Substitutions in a minibinder against a heme-binding protein

The target was a heme-binding protein from Alphaproteobacteria.

Target sequence: MALVLQKASLTMDAARRIAEAAVARAEQDGLKIAVAVVDQEGAPLALLRMDGVPAPIAEFALDKAYTAAVTGAKTKDFFEHIDSSPALRLGLISRSRLLVWGGGVPAGVDGQIAGGVGVSGGPEEADIACAQHALDAVLGG

Starting binder: HRRFIRFEVEAGGVEEVLEFDLTDLNLTDQQIANLAADFAKSARFYLKGLKDPELAKQAIALLRAQLERIVDKFRRSQ

In silico complex, binder last:
Amino acid sequence: MALVLQKASLTMDAARRIAEAAVARAEQDGLKIAVAVVDQEGAPLALLRMDGVPAPIAEFALDKAYTAAVTGAKTKDFFEHIDSSPALRLGLISRSRLLVWGGGVPAGVDGQIAGGVGVSGGPEEADIACAQHALDAVLGG
Amino acid sequence: HRRFIRFEVEAGGVEEVLEFDLTDLNLTDQQIANLAADFAKSARFYLKGLKDPELAKQAIALLRAQLERIVDKFRRSQ
Repeated sequence: MALVLQKASLTMDAARRIAEAAVARAEQDGLKIAVAVVDQEGAPLALLRMDGVPAPIAEFALDKAYTAAVTGAKTKDFFEHIDSSPALRLGLISRSRLLVWGGGVPAGVDGQIAGGVGVSGGPEEADIACAQHALDAVLGG
Repeated sequence: HRRFIRFEVEAGGVEEVLEFDLTDLNLTDQQIANLAADFAKSARFYLKGLKDPELAKQAIALLRAQLERIVDKFRRSQ
């Protein structure tokens, strides 16, 4: 029996390329965004904030990336699919980095969650599209 | 010109209006619209299925505080 686990986690180089691809997609679409990429543990690897994007938007991008990495689900989908009690939701409101806003997408590599990407600044569907495009471009669809 | 995010919430027989004044924030109207949609999603998620009036009052108060802290982040960032 193995005494240790092997975990896939995004490299800084992969995270940089993902962040740049998200910005490139946003530029094509005429959007102003921030993008964050985190590793398998939700620790920050890359953050790009386009000019004119307020700083709190970058904080949301980081929280979306964290949420996607630690839950293994898109932020849009995670909260729609949990069967939670009112007590759990009360606890989450004030104490959690988790965001229920779409735009966080887990980074899957060989069937493992290796990290997460979060995009904020546009409408929800546009944020999701930028995040998913970036992952597809760097890690493959 | 005053700019607000304002919406009504209802949970467990409790009705309240949540209102956030964004007039002086350095945000475009599109950024405010995007934020308002996100605030509404938070309200729908956190208040979903609450039937107990006392829990509903608590949840609404916590939601208001969370959303106000978000607005305050924008105030501090300008």

Structures and binding outcomes were computational predictions, and none was measured experimentally.

1. Carrying L27Q/L35I/K41R, the binder was predicted to bind worse than the parent sequence, here the starting design. In the binder's first helix, R41 kept the lysine's salt bridge to target E124 and added a hydrogen bond to the backbone of target K76. I35 reached target F60 as well as W101, and loop residue Q27 settled against target P54. These added contacts did not explain the decline, and the parent was kept.

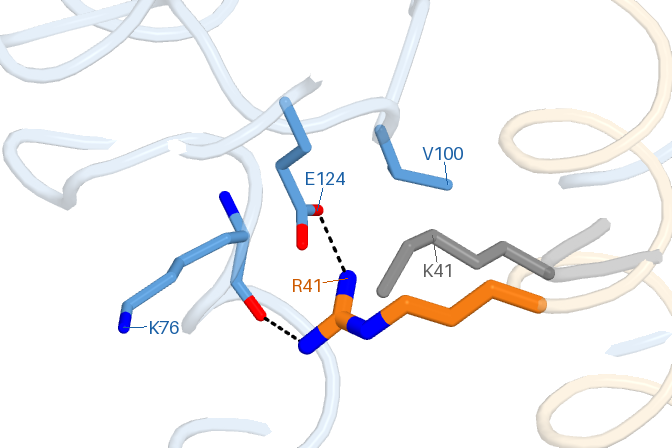
K41R with target K76, V100 and E124, showing the old side chain in gray, the new one in orange and target residues in blue. Throughout, dashed lines are the polar contacts of just the one model drawn; the discussion ignores those that don't recur across predictions.

2. The next model carried S42A/R69Q, which appeared to impair binding. Binder S42, in the first helix, had formed a hydrogen bond with target W101, which alanine's methyl group could not replace. Position 69 went from grazing target S94 to making no stable contact, and binder Q66 lost its hydrogen bond to the backbone of target I93. The missing polar contacts plausibly outweighed a new salt bridge from binder K41 to target E80.

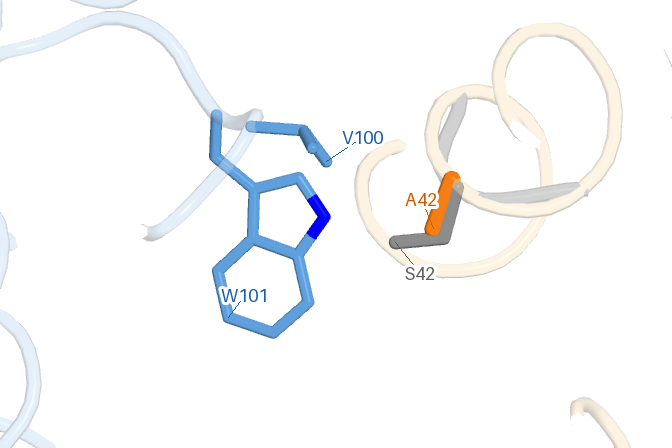
S42A with target V100 and W101.

3. The F39Y/L55I/Q58L variant's predicted binding fell far below that of the parent sequence. Binder F39 had packed against target W101, but tyrosine made no lasting contact. Binder D38 and S42 also lost their hydrogen bonds to W101, and I70 lost its packing there. Positions 55 and 58, in the second helix, had only brushed target L90, so suspicion fell on the added hydroxyl at 39, which may have suited this nonpolar site poorly.

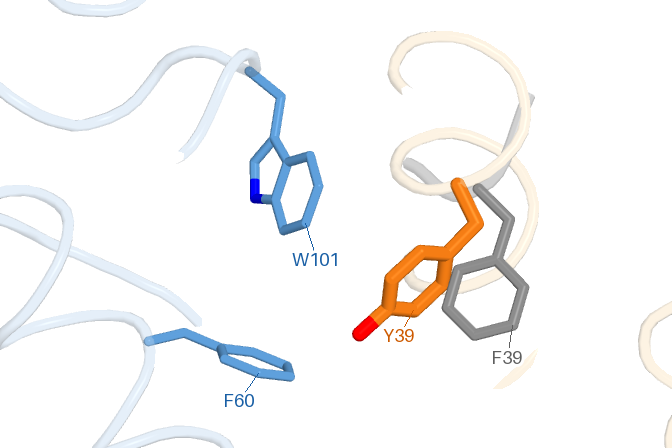
F39Y with target F60 and W101.

4. Under Y46F/Q58L/L63V, computed binding was severely impaired. Binder F46 retained the tyrosine's contacts with target L92 and I93 and extended to R89 and L98. V63 remained at the margin of the interface, and L58 made no stable contact. Meanwhile, binder F39 came away from target W101. Broader packing in one place may have cost the fit in another, but no single substitution could be blamed.

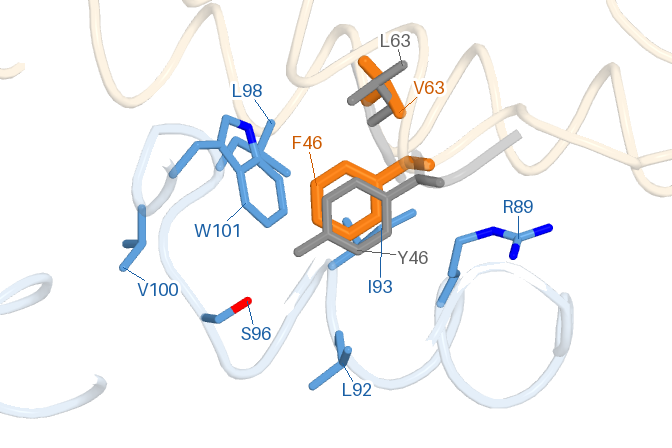
Y46F and L63V with target R89, L92, I93, L98, V100 and W101.

5. For predicted binding, N34D/F45H/Q66N was harmful. Binder F45, in the first helix, had lain against target F79, I82, R89 and V100, whereas the smaller, more polar histidine met only F79 and W101. D34 loosened from target P123, while N66 preserved the hydrogen bond to the backbone of target I93. Binder F39 and I70 both left W101. The largely nonpolar site around position 45 probably favored phenylalanine, although that substitution was not tested alone.

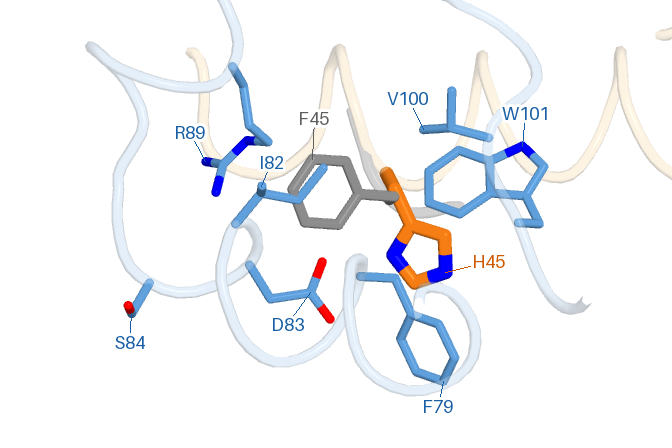
F45H with target F79, I82, R89, V100 and W101.

6. The outcome of L27W/A59F was no real change in modeled binding. In the binder's second helix, A59 had touched target L90, and phenylalanine spread across P86 and R89 as well. W27, in the loop, found no steady partner. The extra bulk seemed tolerated without a net benefit, and neither substitution was carried forward.

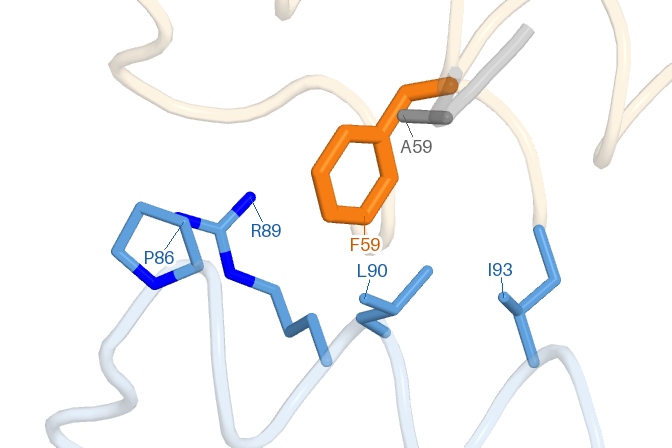
A59F with target P86, R89, L90 and I93.

7. With L63V/K73Y/F74M, the binder was expected to bind far worse than the parent sequence. Near the end of the binder's second helix, Y73 still lay against target P56 but could not form the lysine's salt bridge with E59. F74 had covered target P54, P56, I57 and F60, while methionine reached only P56 and F60. V63 packed against target I93, but binder D38 and S42 lost their hydrogen bonds to W101. Removing a charge pair and a broad aromatic face together may have unsettled the wider interface.

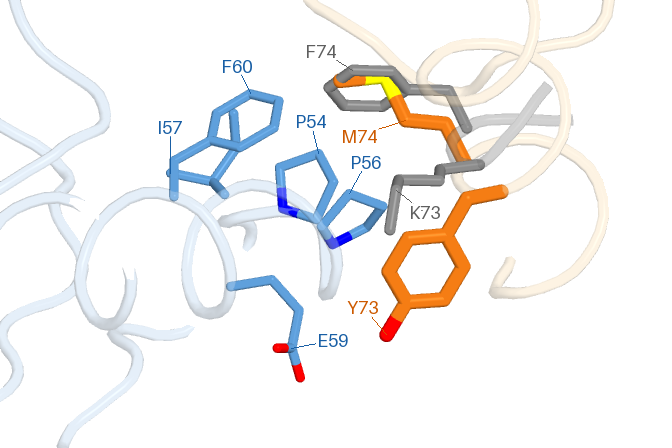
F74M and K73Y with target P54, P56, I57, E59 and F60.

8. Modeled next was Q31K/K41I, which appeared to enhance binding. Both positions lay in the binder's first helix. Q31 had only grazed target P54, whereas lysine packed against P54 and I57 and formed hydrogen bonds to the backbones of target K32 and G121. I41 gave up the salt bridge to target E124 and packed against W101, suggesting that nonpolar contact could stand in for that charge pair. Either substitution could have driven the gain, and both entered the new parent sequence.

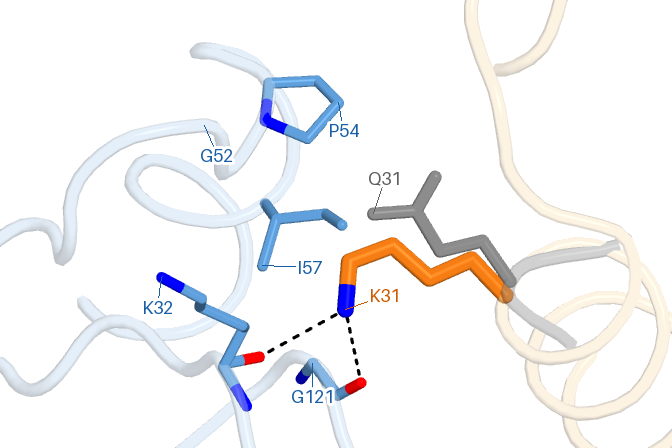
Q31K with target K32, G52, P54, I57 and G121.

9. The L35W/Q66W variant greatly underperformed the parent sequence in predicted binding. No reliable bound arrangement emerged, so new contacts could not be read. Binder L35 had packed against target W101, and Q66 had formed a hydrogen bond to the backbone of target I93. Two bulky indole rings may have been more than the interface could accommodate, but their separate effects were unresolved.

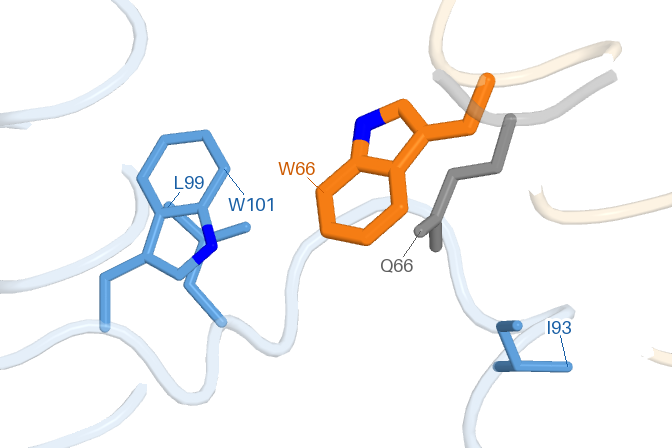
Q66W with target I93, L99 and W101.

10. Modeled binding under L63E/S77T was greatly impaired. In the current parent, binder L63 packed against target I93, and glutamate barely reached it. Near the binder's C-terminus, T77 kept the serine's contact with target P56. Farther away, binder L35 lost its packing on target W101, and D38 exchanged its backbone hydrogen bond there for a different one. A carboxylate beside a hydrophobic patch seemed the likelier liability.

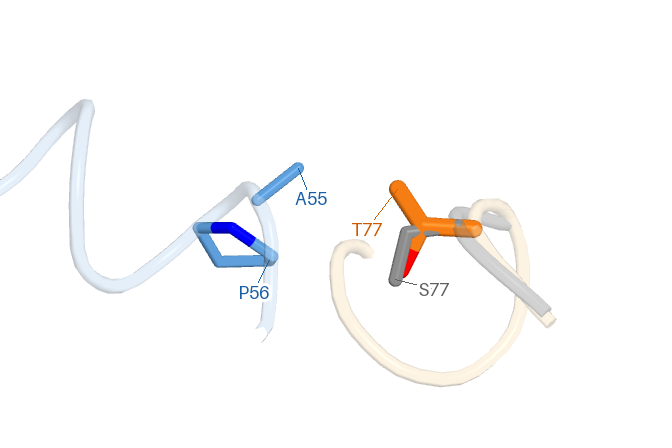
S77T with target A55 and P56.

11. For computed binding, Q30E/F39L/L55F was very harmful, and the binder could not be placed with confidence. Binder Q30 had made no stable target contact and L55 had only skimmed target L90, but F39 had packed against target W101. Leucine kept the hydrophobic character while removing the flat ring. Together with step 3, this suggested a specific need for phenylalanine, though other substitutions accompanied it both times.

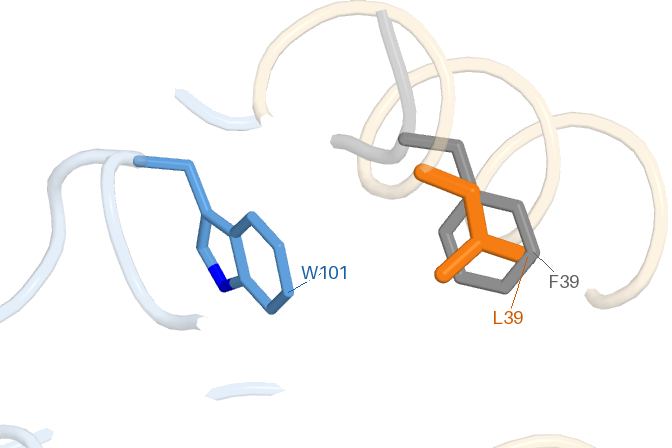
F39L with target W101.

12. The predicted outcome of L27W/Y46V/A59F was a large loss of binding, with no dependable model of the complex. Binder Y46 had spanned target R89, L92 and I93, a reach that short, branched valine would be unlikely to match. L27W/A59F had been neutral in step 6, which pointed to Y46V. The parent had changed since then, however, and L27 now packed against target P54, so the comparison was imperfect.

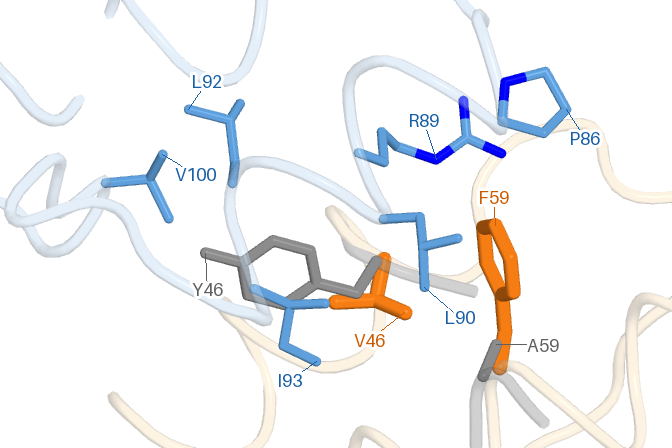
Y46V and A59F with target P86, R89, L90, L92, I93 and V100.

13. Carrying L35F/D38P, the binder was predicted to bind much worse than the parent sequence, and its position on the target was uncertain. Binder L35 and D38 had both packed against target W101, with D38 adding a backbone hydrogen bond. Proline lacks an amide hydrogen and tends to bend a helix, so it may have distorted this segment. The larger ring at 35 could also have crowded the site.

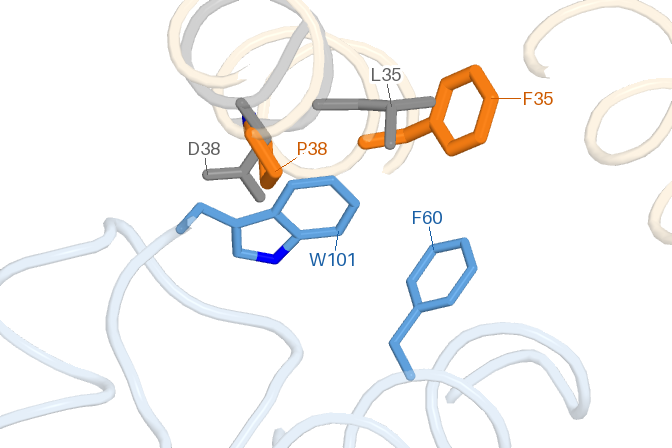
D38P and L35F with target F60 and W101.

14. In the model, N34K/L62A/I70M appeared to impair binding. Binder N34 had packed against target P123 and formed a hydrogen bond to the backbone of G121. Lysine bonded to the G122 backbone instead and made a salt bridge with target D127, but approached the like charge of target K64. In the second helix, A62 kept target I93 but lost L90, while M70 retained target F60 and W101. Repulsion and reduced packing were both plausible costs.

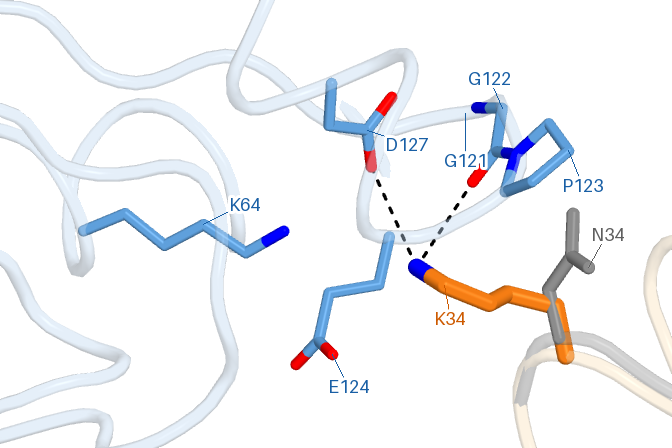
N34K with target K64, G121, G122, P123, E124 and D127.

15. The N34S/D38E/F39L variant's computed binding fell well short of the parent sequence, and no trustworthy bound structure resulted. All three positions lay in the binder's first helix, where N34 had met target G121 and P123, and D38 and F39 had met target W101. Glutamate preserved the charge at 38 but lengthened the side chain. F39L recurred from step 11, strengthening the case for the aromatic ring without isolating it.

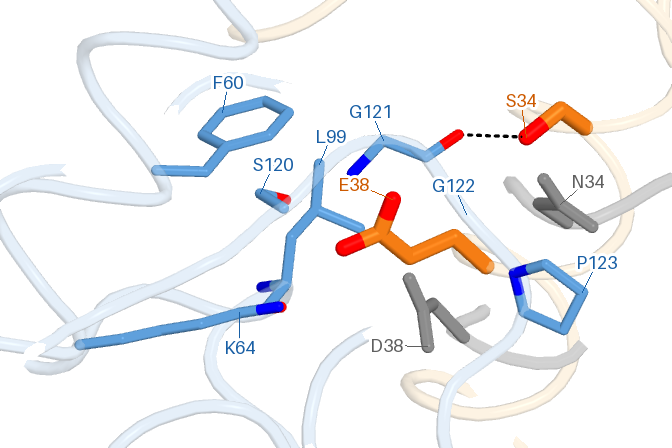
D38E and N34S with target F60, K64, L99, G121, G122 and P123.

16. Under K48E/F74M, predicted binding was sharply impaired, leaving no credible placement of the binder. Binder K48, in the loop between the helices, had packed against target R89 and made a backbone hydrogen bond to it. Glutamate might have been expected to suit an arginine, but any such benefit was not evident. As in step 7, losing the F74 ring from the target patch of P54, P56, I57 and F60 was a possible cause.

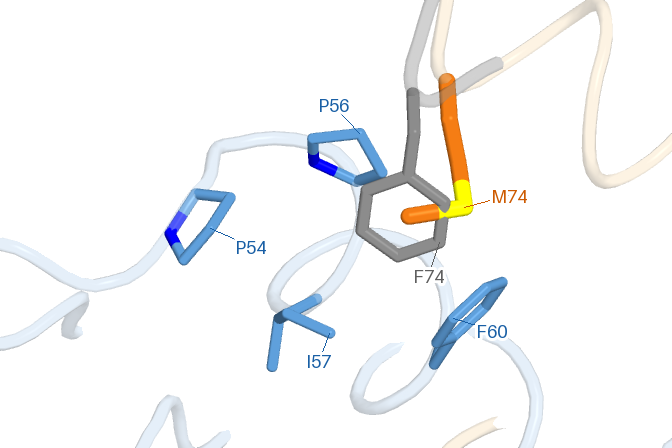
F74M with target P54, P56, I57 and F60.

17. For modeled binding, F39Y/L63K/Q66A was strongly detrimental, and the bound geometry was unresolved. The substitutions added a hydroxyl where binder F39 had met target W101, put a charge where L63 had met target I93, and removed the Q66 side chain that had bonded to the I93 backbone. The first two echoed steps 3 and 10, consistent with both sites preferring nonpolar partners.

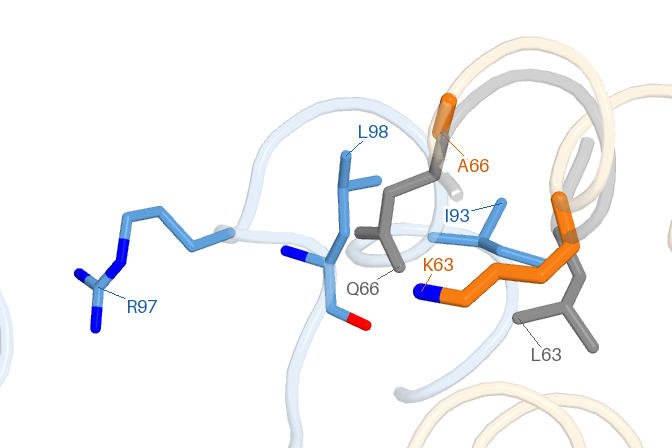
L63K and Q66A with target I93, R97 and L98.

18. The outcome of K31A/Q66W/R69K was a predicted gain in binding. Binder W66 exchanged the glutamine's hydrogen bond to the backbone of target I93 for packing against target L99, and binder I41 extended to target V100. A31 lost all the lysine's contacts, and position 69 remained without a stable partner. Added hydrophobic contact may have paid for the lost hydrogen bonds, though no substitution was isolated. The result suggested that the K31 contacts were dispensable and that step 9 had suffered from L35W or from the pairing of tryptophans. This variant became the parent sequence.

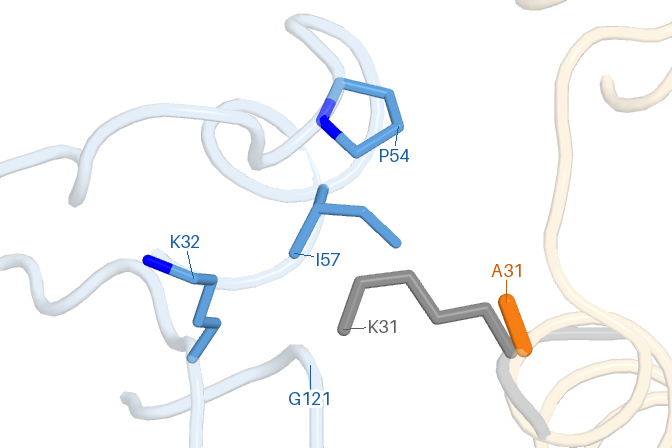
K31A with target K32, P54, I57 and G121.

19. With L62E/L63F, the binder was expected to bind worse than the parent sequence. Binder L62 had packed against target L90 and I93, and L63 against I93, but both replacements made only glancing contact. Binder W66 gained contact with I93, while I41 lost target V100 and W101. The hydrophobic patch probably suited leucine better than a charge or a rigid ring, and the parent was kept.

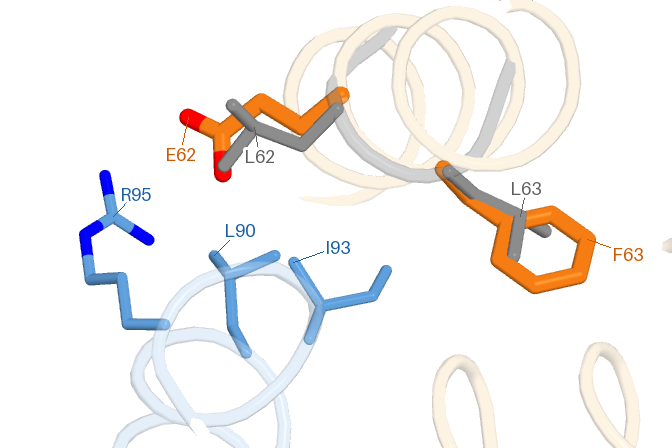
L62E and L63F with target L90, I93 and R95.

The best design came from step 18. It differed from the start by Q31A/K41I/Q66W/R69K and was predicted to bind better, with a confidently modeled interface.

Final binder: HRRFIRFEVEAGGVEEVLEFDLTDLNLTDQAIANLAADFAISARFYLKGLKDPELAKQAIALLRAWLEKIVDKFRRSQ

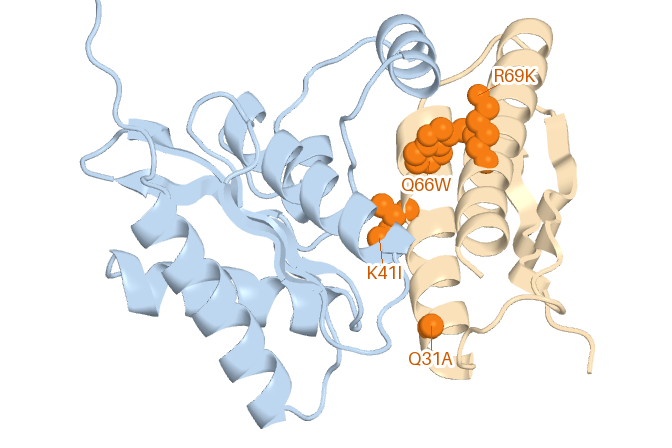
The final complex, with the target in pale blue, the binder in pale orange and side chains that differ from the start as orange spheres.

The predictions favored a largely hydrophobic interface built around target W101. Binder L35, F39, I41 and I70 supplied nonpolar packing there, with hydrogen bonds from S42 and D38. At position 41, isoleucine featured in a gain despite giving up a salt bridge, and at 66 tryptophan could reach target L99 when leucine remained at 35.

Aromatic side chains were favored at binder F45, against target F78, F79, R89 and V100, and at Y46, against target R89, L92 and I93. The target patch of L90 and I93 suited leucines at binder 62 and 63. Binder F74 covered target P54, P56, I57 and F60, while neighboring K73 paired with target E59.

The models disfavored variants that replaced F39, Y46 or F74, enlarged L35, put proline at 38, or introduced charges at 62 or 63. Because substitutions were always combined, these preferences were inferences. Extra contacts at the edge did not by themselves improve predicted binding, and many losses coincided with disturbed contacts to target W101.